A nanobody against a bacterial glutamine amidotransferase type-2 domain-containing protein

The binder, a nanobody, covers a surface of this glutamine amidotransferase type-2 domain-containing protein where strands, helices and loops meet, mixing charged side chains with hydrophobic ones. Every structure and binding outcome here is computed from a model of the interface, not measured.

Target sequence: MSDWIGHECGIAAVRLLKPLGYYVEKYGTPMYAVNKLSLLMEKQHNRGQDGAGAAAIKLDMPPGEPYIFRTRSADKNPIMQVRNRMVKSFSDARGKHPEKYQDAEWVKHNVLFAGELLLGHLRY

Starting binder: DVQLQASGGGSVQAGGSLRLSCVASQNLLIFYLMGWYRQVPGSQRERVALIGNGGYGLAGSVEGRFTISRDNAKNSIYLQMNNLKPEDSAVYYCRASRSGTYWGQGTQVTVSS

Numbering runs sequentially along each chain and follows no antibody scheme. The binder's CDR2 lies along the target strand from Ile68 to Arg72, while CDR1 meets a helical patch around target Asp92 and Lys96. Framework residues form salt bridges with target Glu65 and Arg70. Each mutant is built on the baseline, the best design so far. Substituted residues are always the binder's, and the residues they touch are the target's.

Mutant 1 is Arg98Tyr + Ser99Lys, in CDR3. Arg98 makes a backbone hydrogen bond to target His97, which Ser99 only grazes. If both substitutions are applied, binding is predicted to go up, so they enter the baseline. Tyr98 keeps the hydrogen bond and packs against Lys96, while Lys99 remains peripheral and binder Leu33 loses contact with Leu112. Removing an arginine near Lys96 may ease repulsion, but neither substitution can be credited alone.

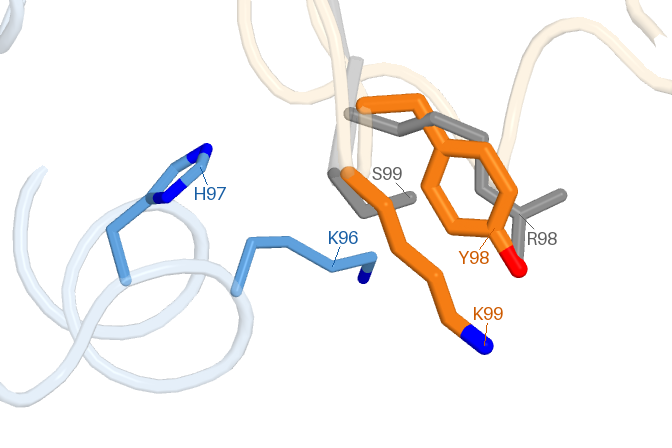
Arg98Tyr + Ser99Lys near target Lys96 and His97, with old side chains gray, new ones orange and target residues blue. In every panel, a dashed line is a polar contact in that particular model; the text follows the consensus of the predictions, so the two can differ.

Mutant 2 is Ile30Met + Gly55His + Tyr56Phe. Ile30, in CDR1, brushes target Lys96. In CDR2, Gly55 sits loosely by Arg70, Thr71, Leu112 and Phe113, while Tyr56 packs on Arg70 and hydrogen-bonds to it backbone to backbone. Relative to the baseline, this set greatly weakens the predicted association. No reliable pose emerges, so there are no new contacts to interpret, though altering adjacent residues along the target strand may disturb the pairing.

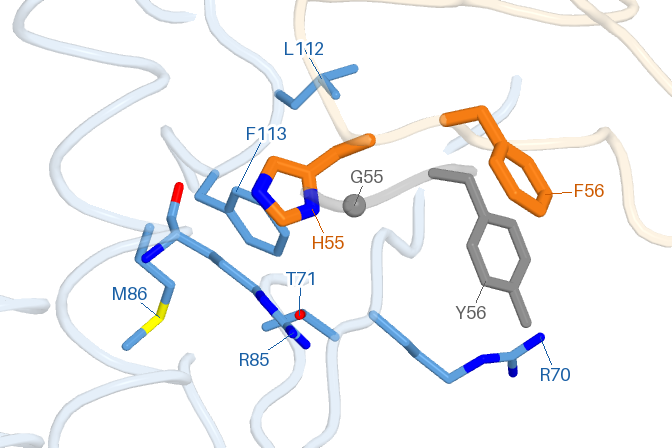
Gly55His + Tyr56Phe with target Arg70, Thr71, Arg85, Met86, Leu112 and Phe113.

Mutant 3 is Gly52Asp + Leu58Tyr + Gly100Arg. In CDR2, Gly52 just reaches target Leu112, and Leu58 skims Pro66, Tyr67 and Ile68. Gly100, in CDR3, has no lasting contact. When these are modeled, the complex is stabilized, and all three are carried forward. Asp52 hydrogen-bonds to Ser89 and packs against it and Leu112, which binder Leu33 and Leu50 now also contact. Tyr58 and Arg100 add no firm contacts, so Asp52 filling a gap is the likeliest explanation, although it is not isolated.

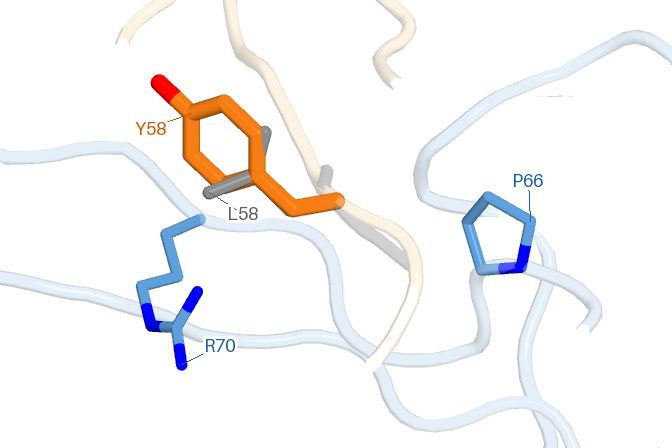
Leu58Tyr with target Pro66 and Arg70.

Mutant 4 is Gly55Asn, at the glycine lying lightly against target Arg70, Thr71, Leu112 and Phe113. The model expects binding to hold, and the baseline keeps Gly55. Asn55 hydrogen-bonds to the Arg85 backbone and packs on Arg85, Leu112 and Phe113, while binder Tyr56 gains a hydrogen bond to Arg72. Evidently a side chain fits here, but the cost of desolvating an amide may cancel the added contacts.

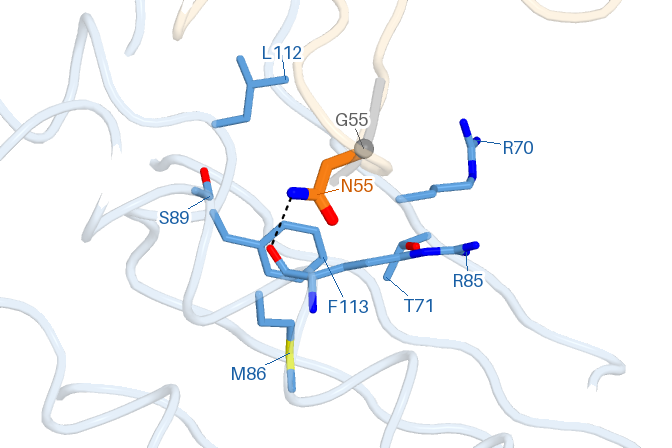
Gly55Asn with target Arg70, Thr71, Arg85, Ser89, Leu112 and Phe113.

Mutant 5 is Leu33Val + Gly55Asp + Tyr56Trp. Leu33, in CDR1, rests on target Asn110 and Leu112, Gly55 makes only glancing contacts, and Tyr56 pairs with Arg70. With these applied, predicted binding drops sharply. The model cannot place the binder with confidence. A shorter side chain at 33, a charge near hydrophobic residues at 55 and a larger ring at 56 could each contribute.

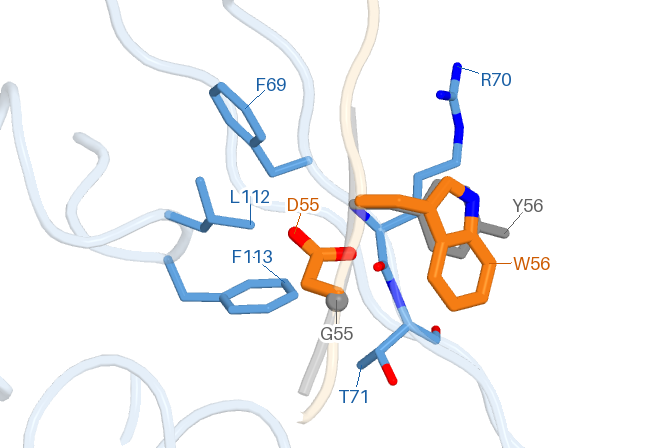
Gly55Asp + Tyr56Trp, laid onto the earlier design's pose, with target Phe69, Arg70, Thr71, Leu112 and Phe113.

Mutant 6 is Tyr32His + Asp52Trp + Tyr56Gln. Tyr32, in CDR1, packs against target Asp92, Ala93, Lys96, His97 and Trp106. Asp52 bonds to Ser89, and Tyr56 lies on Arg70. Compared with the baseline, the predicted association is far weaker, with no trustworthy pose. Three well-connected residues change together, and tryptophan may simply be too large for the space aspartate occupies.

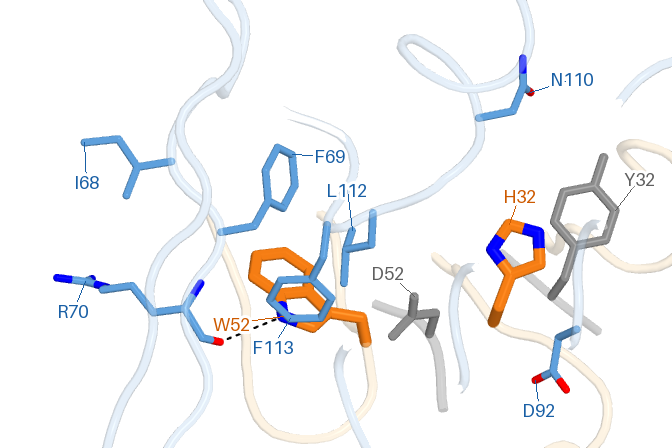
Tyr32His + Asp52Trp with target Ile68, Phe69, Arg70, Asp92, Asn110, Leu112 and Phe113.

Mutant 7 is Leu33Phe + Tyr56Phe, replacing the leucine on target Asn110 and Leu112 and the tyrosine on Arg70. When the pair is modeled, the complex is strongly destabilized. Yet both phenylalanines keep their predecessors' contacts, and the only loss is packing between binder Arg47 and target Glu65. The contacts do not explain so large a drop.

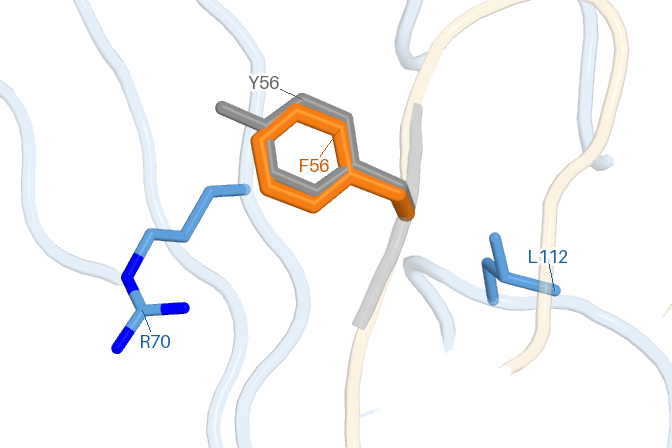
Tyr56Phe with target Arg70 and Leu112.

Mutant 8 is Ile30Tyr + Tyr32Val + Leu50Gly. Ile30 grazes target Lys96, Tyr32 covers the patch from Asp92 to Trp106, and Leu50, in CDR2, packs on Phe69 and Leu112. For this combination, the model expects binding to fall steeply, and it settles on no pose. Shrinking residues 32 and 50 plausibly strips hydrophobic packing from two parts of the interface at once.

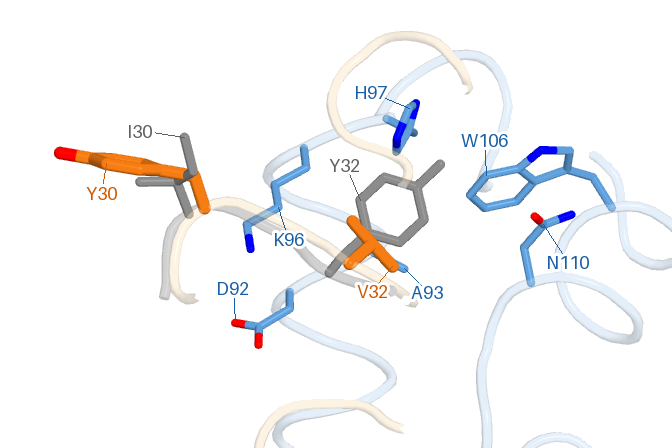
Ile30Tyr + Tyr32Val with target Asp92, Ala93, Lys96, His97, Trp106 and Asn110.

Mutant 9 is Asp52Leu + Asn53Arg + Gly57Tyr, all in CDR2. Asp52 hydrogen-bonds to target Ser89, Asn53 packs on Lys88 and hydrogen-bonds to Asp92, and Gly57 skims Ile68 and Phe69. If these are applied, binding is predicted to go down a long way. The binder's placement becomes uncertain. Leucine cannot make aspartate's side-chain hydrogen bond, and the two larger residues may crowd the loop.

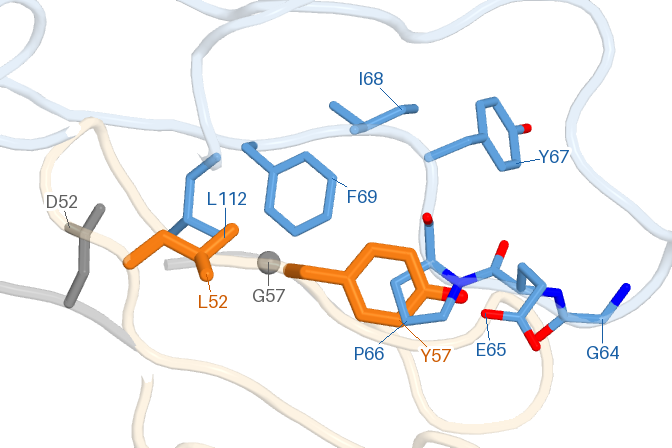
Asp52Leu + Gly57Tyr, laid onto the earlier design's pose, with target Gly64 through Phe69 and Leu112.

Mutant 10 is Tyr56Val alone, at the residue that meets target Arg70 through both backbone and side chain. Relative to the baseline, it weakens the predicted association. Val56 keeps the backbone hydrogen bond but no longer packs on Arg70, and binder Leu33 and Leu50 lose Leu112. The tyrosine side chain therefore matters, probably by lying along the arginine and steadying the neighboring contacts.

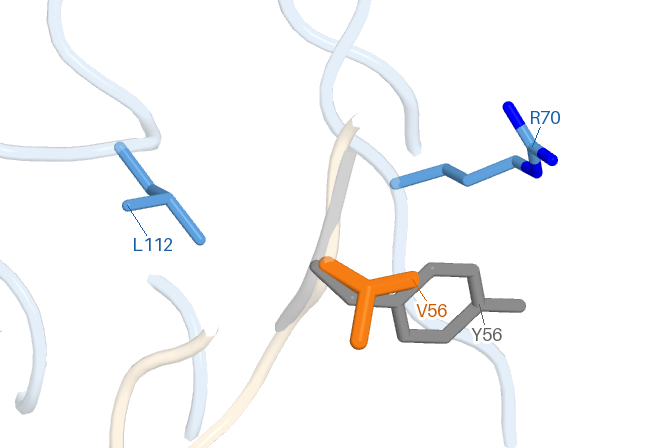
Tyr56Val with target Arg70 and Leu112.

Mutant 11 is Tyr98Gly. Tyr98 packs on target Lys96 and makes a backbone hydrogen bond to His97. When the substitution is modeled, the complex is stabilized, and Gly98 joins the baseline. The His97 bond survives, and binder Ile30 gains a backbone hydrogen bond to Lys96. Removing the ring may let CDR1 settle closer, which also suggests that tyrosine's packing was not the essential gain in mutant 1.

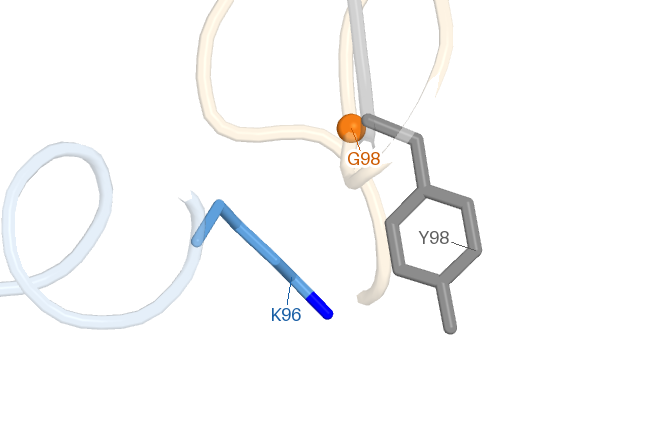
Tyr98Gly with target Lys96.

Mutant 12 is Asn53Lys + Gly54Leu, in CDR2. Asn53 contacts target Lys88 and Asp92, and the Gly54 backbone hydrogen-bonds to Thr71. For this pair, the model expects a large fall in binding and offers no dependable pose. Lysine would bring positive charge near Lys88, and leucine may not suit a backbone shape that glycine allows. Either could be responsible.

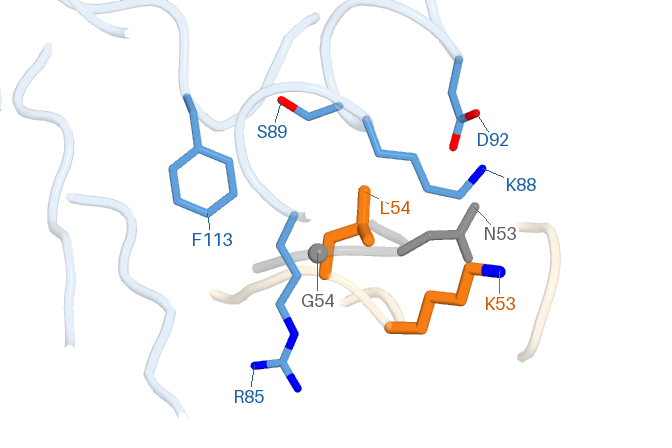
Asn53Lys + Gly54Leu with target Arg85, Lys88, Ser89, Asp92 and Phe113.

Mutant 13 is Tyr32Ile + Gly55Leu. Tyr32 spans target Asp92, Ala93, Lys96, His97 and Trp106, while Gly55 is in slight contact near Thr71 and Phe113. With both applied, predicted binding goes down. Ile32 no longer reaches His97 or Trp106, and the binder's Ile30 and Asp52 lose their hydrogen bonds to Lys96 and Ser89. Leu55 packs on Thr71, Arg85 and Phe113, and binder Lys99 on Lys96, but these gains apparently fail to compensate.

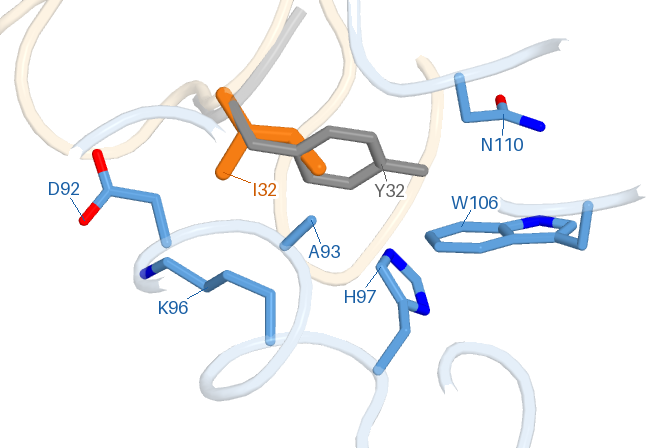
Tyr32Ile with target Asp92, Ala93, Lys96, His97, Trp106 and Asn110.

Mutant 14 is Asp52Thr + Tyr56Asp + Ala59Leu, in CDR2. Asp52 touches target Ser89 and Leu112, Tyr56 holds Arg70 and in this baseline also hydrogen-bonds to Arg72, and Ala59 packs on Pro66. Against the baseline, the predicted association is much weaker, and the pose is unresolved. An aspartate near two arginines looks attractive, but it probably cannot replace the ring's packing, and the other substitutions may add to the loss.

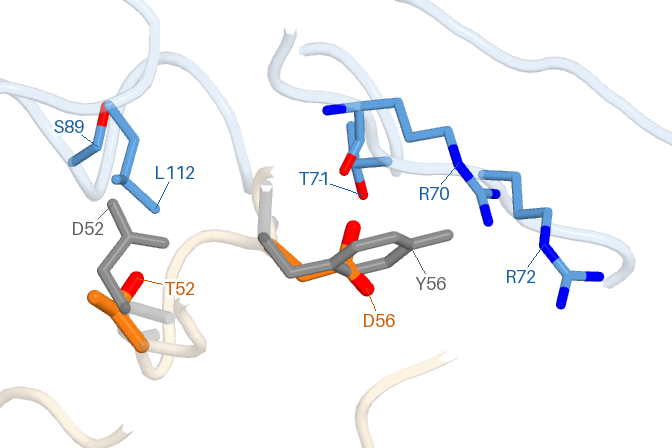
Asp52Thr + Tyr56Asp with target Arg70, Thr71, Arg72, Ser89 and Leu112.

Mutant 15 is Tyr56Val + Lys99Gln. Tyr56 engages target Arg70 and Arg72, while Lys99 brushes Lys96 and His97. When the two are modeled, the complex is severely destabilized. The binder shifts, neither new residue keeps a steady contact, and binder Ile30, Leu33 and Asp52 lose interactions with Lys96, Leu112 and Ser89, respectively. The drop exceeds that of mutant 10, but the baseline has also changed, so Gln99 need not be the cause.

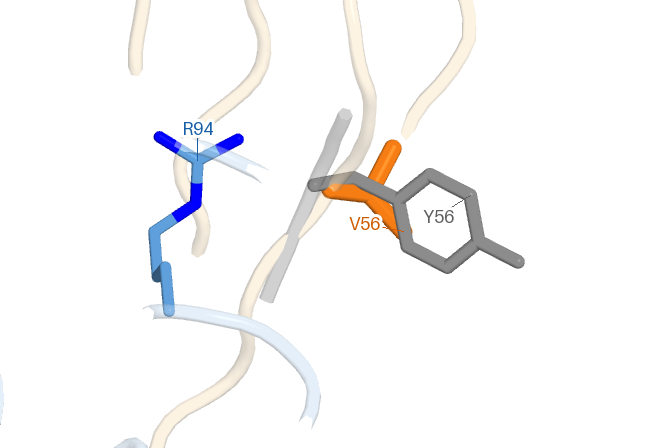
Tyr56Val with target Arg94, the old binder laid onto the new pose.

Mutant 16 is Leu33Met, at the CDR1 residue resting on target Leu112. The model expects binding to stay about level, and Leu33 is retained. Met33 packs on both Asn110 and Leu112, while binder Leu50 loses Leu112 and Asp52 loses its packing on Ser89. A flexible hydrophobic chain of similar size seems to trade contacts without net gain.

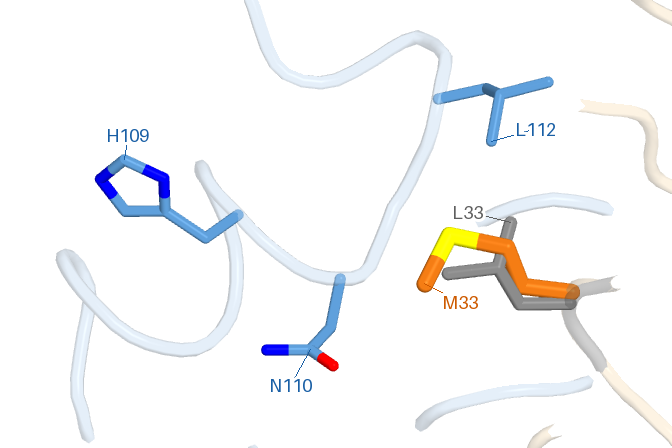
Leu33Met with target His109, Asn110 and Leu112.

Mutant 17 is Ile51Leu + Tyr56Phe + Tyr58Glu, in CDR2. Ile51 grazes target Leu112, Tyr56 contacts Arg70 and Arg72, and Tyr58 skims Pro66, Tyr67 and Ile68. If these are applied, predicted binding goes far down, leaving no credible pose. Phenylalanine lacks the hydroxyl that presumably reaches Arg72. Mutants 2 and 7 share Phe56 and also fare badly, which casts suspicion on it, though it is never tested alone.

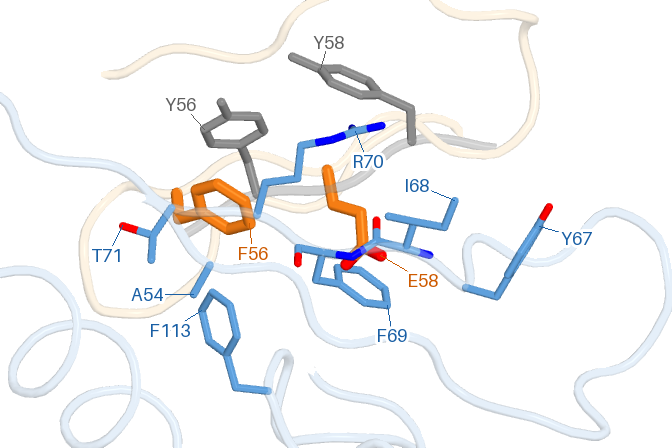
Tyr56Phe + Tyr58Glu, laid onto the earlier design's pose, with target Ala54, Tyr67 through Thr71 and Phe113.

Mutant 18 is Tyr32Phe, removing the hydroxyl from the ring on target Asp92, Ala93, Lys96, His97 and Trp106. Relative to the baseline, it leaves the predicted association essentially unchanged, and Tyr32 stays. Phe32 makes all the same contacts, suggesting that the six-membered ring does the work here.

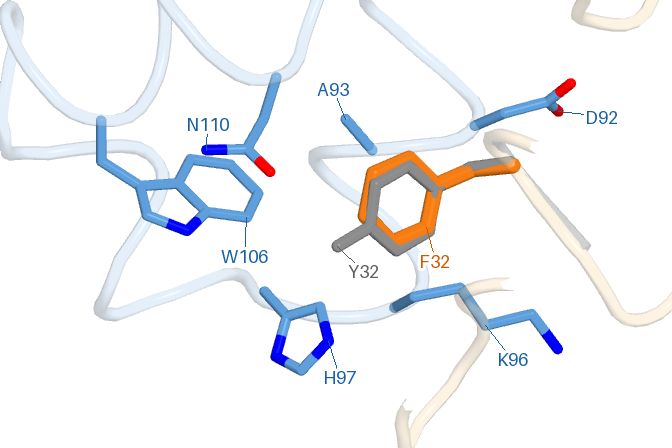
Tyr32Phe with target Asp92, Ala93, Lys96, His97, Trp106 and Asn110.

The best design overall is mutant 11, which differs from the start by Gly52Asp + Leu58Tyr + Arg98Gly + Ser99Lys + Gly100Arg. Its modeled interface is confident, and its predicted binding is far better than the starting binder's.

Final binder: DVQLQASGGGSVQAGGSLRLSCVASQNLLIFYLMGWYRQVPGSQRERVALIDNGGYGYAGSVEGRFTISRDNAKNSIYLQMNNLKPEDSAVYYCRASGKRTYWGQGTQVTVSS

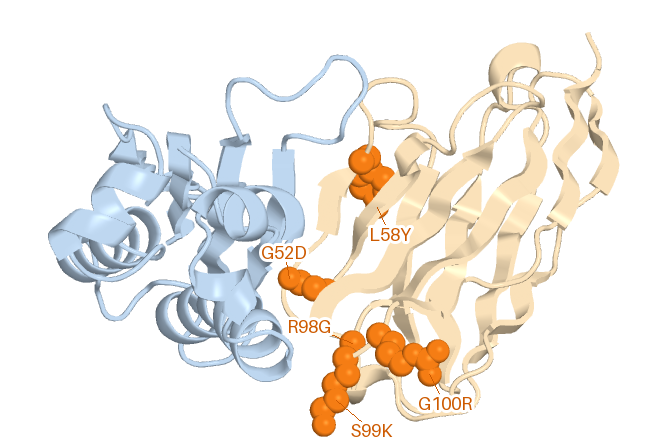
The whole final complex, with the target pale blue, the binder pale orange and side chains that differ from the start as orange spheres.

The predictions favor a binder whose CDR2 pairs with the target strand, through backbone hydrogen bonds from Gly54 to target Thr71 and from Tyr56 to target Arg70. Tyrosine is preferred at 56, since every mutant replacing it fares worse, although only valine is tested alone. Binder position 32 suits tyrosine or phenylalanine against the target patch around Lys96 and Trp106. Target Leu112 is well covered by leucine or methionine at 33 together with Leu50.

The favored design also has short polar side chains, Asp52 and Asn53, facing target Ser89 and Asp92, and its framework Arg47 and Glu63 keep salt bridges to target Glu65 and Arg70. At binder position 98, the backbone bond to target His97 seems to suffice, and glycine is favored over tyrosine. The predictions argue against removing the rings at 32 and 56 and, less specifically, against combinations that add bulk at 52 to 54. Extra contacts alone, as with Asn55, do not guarantee better predicted binding.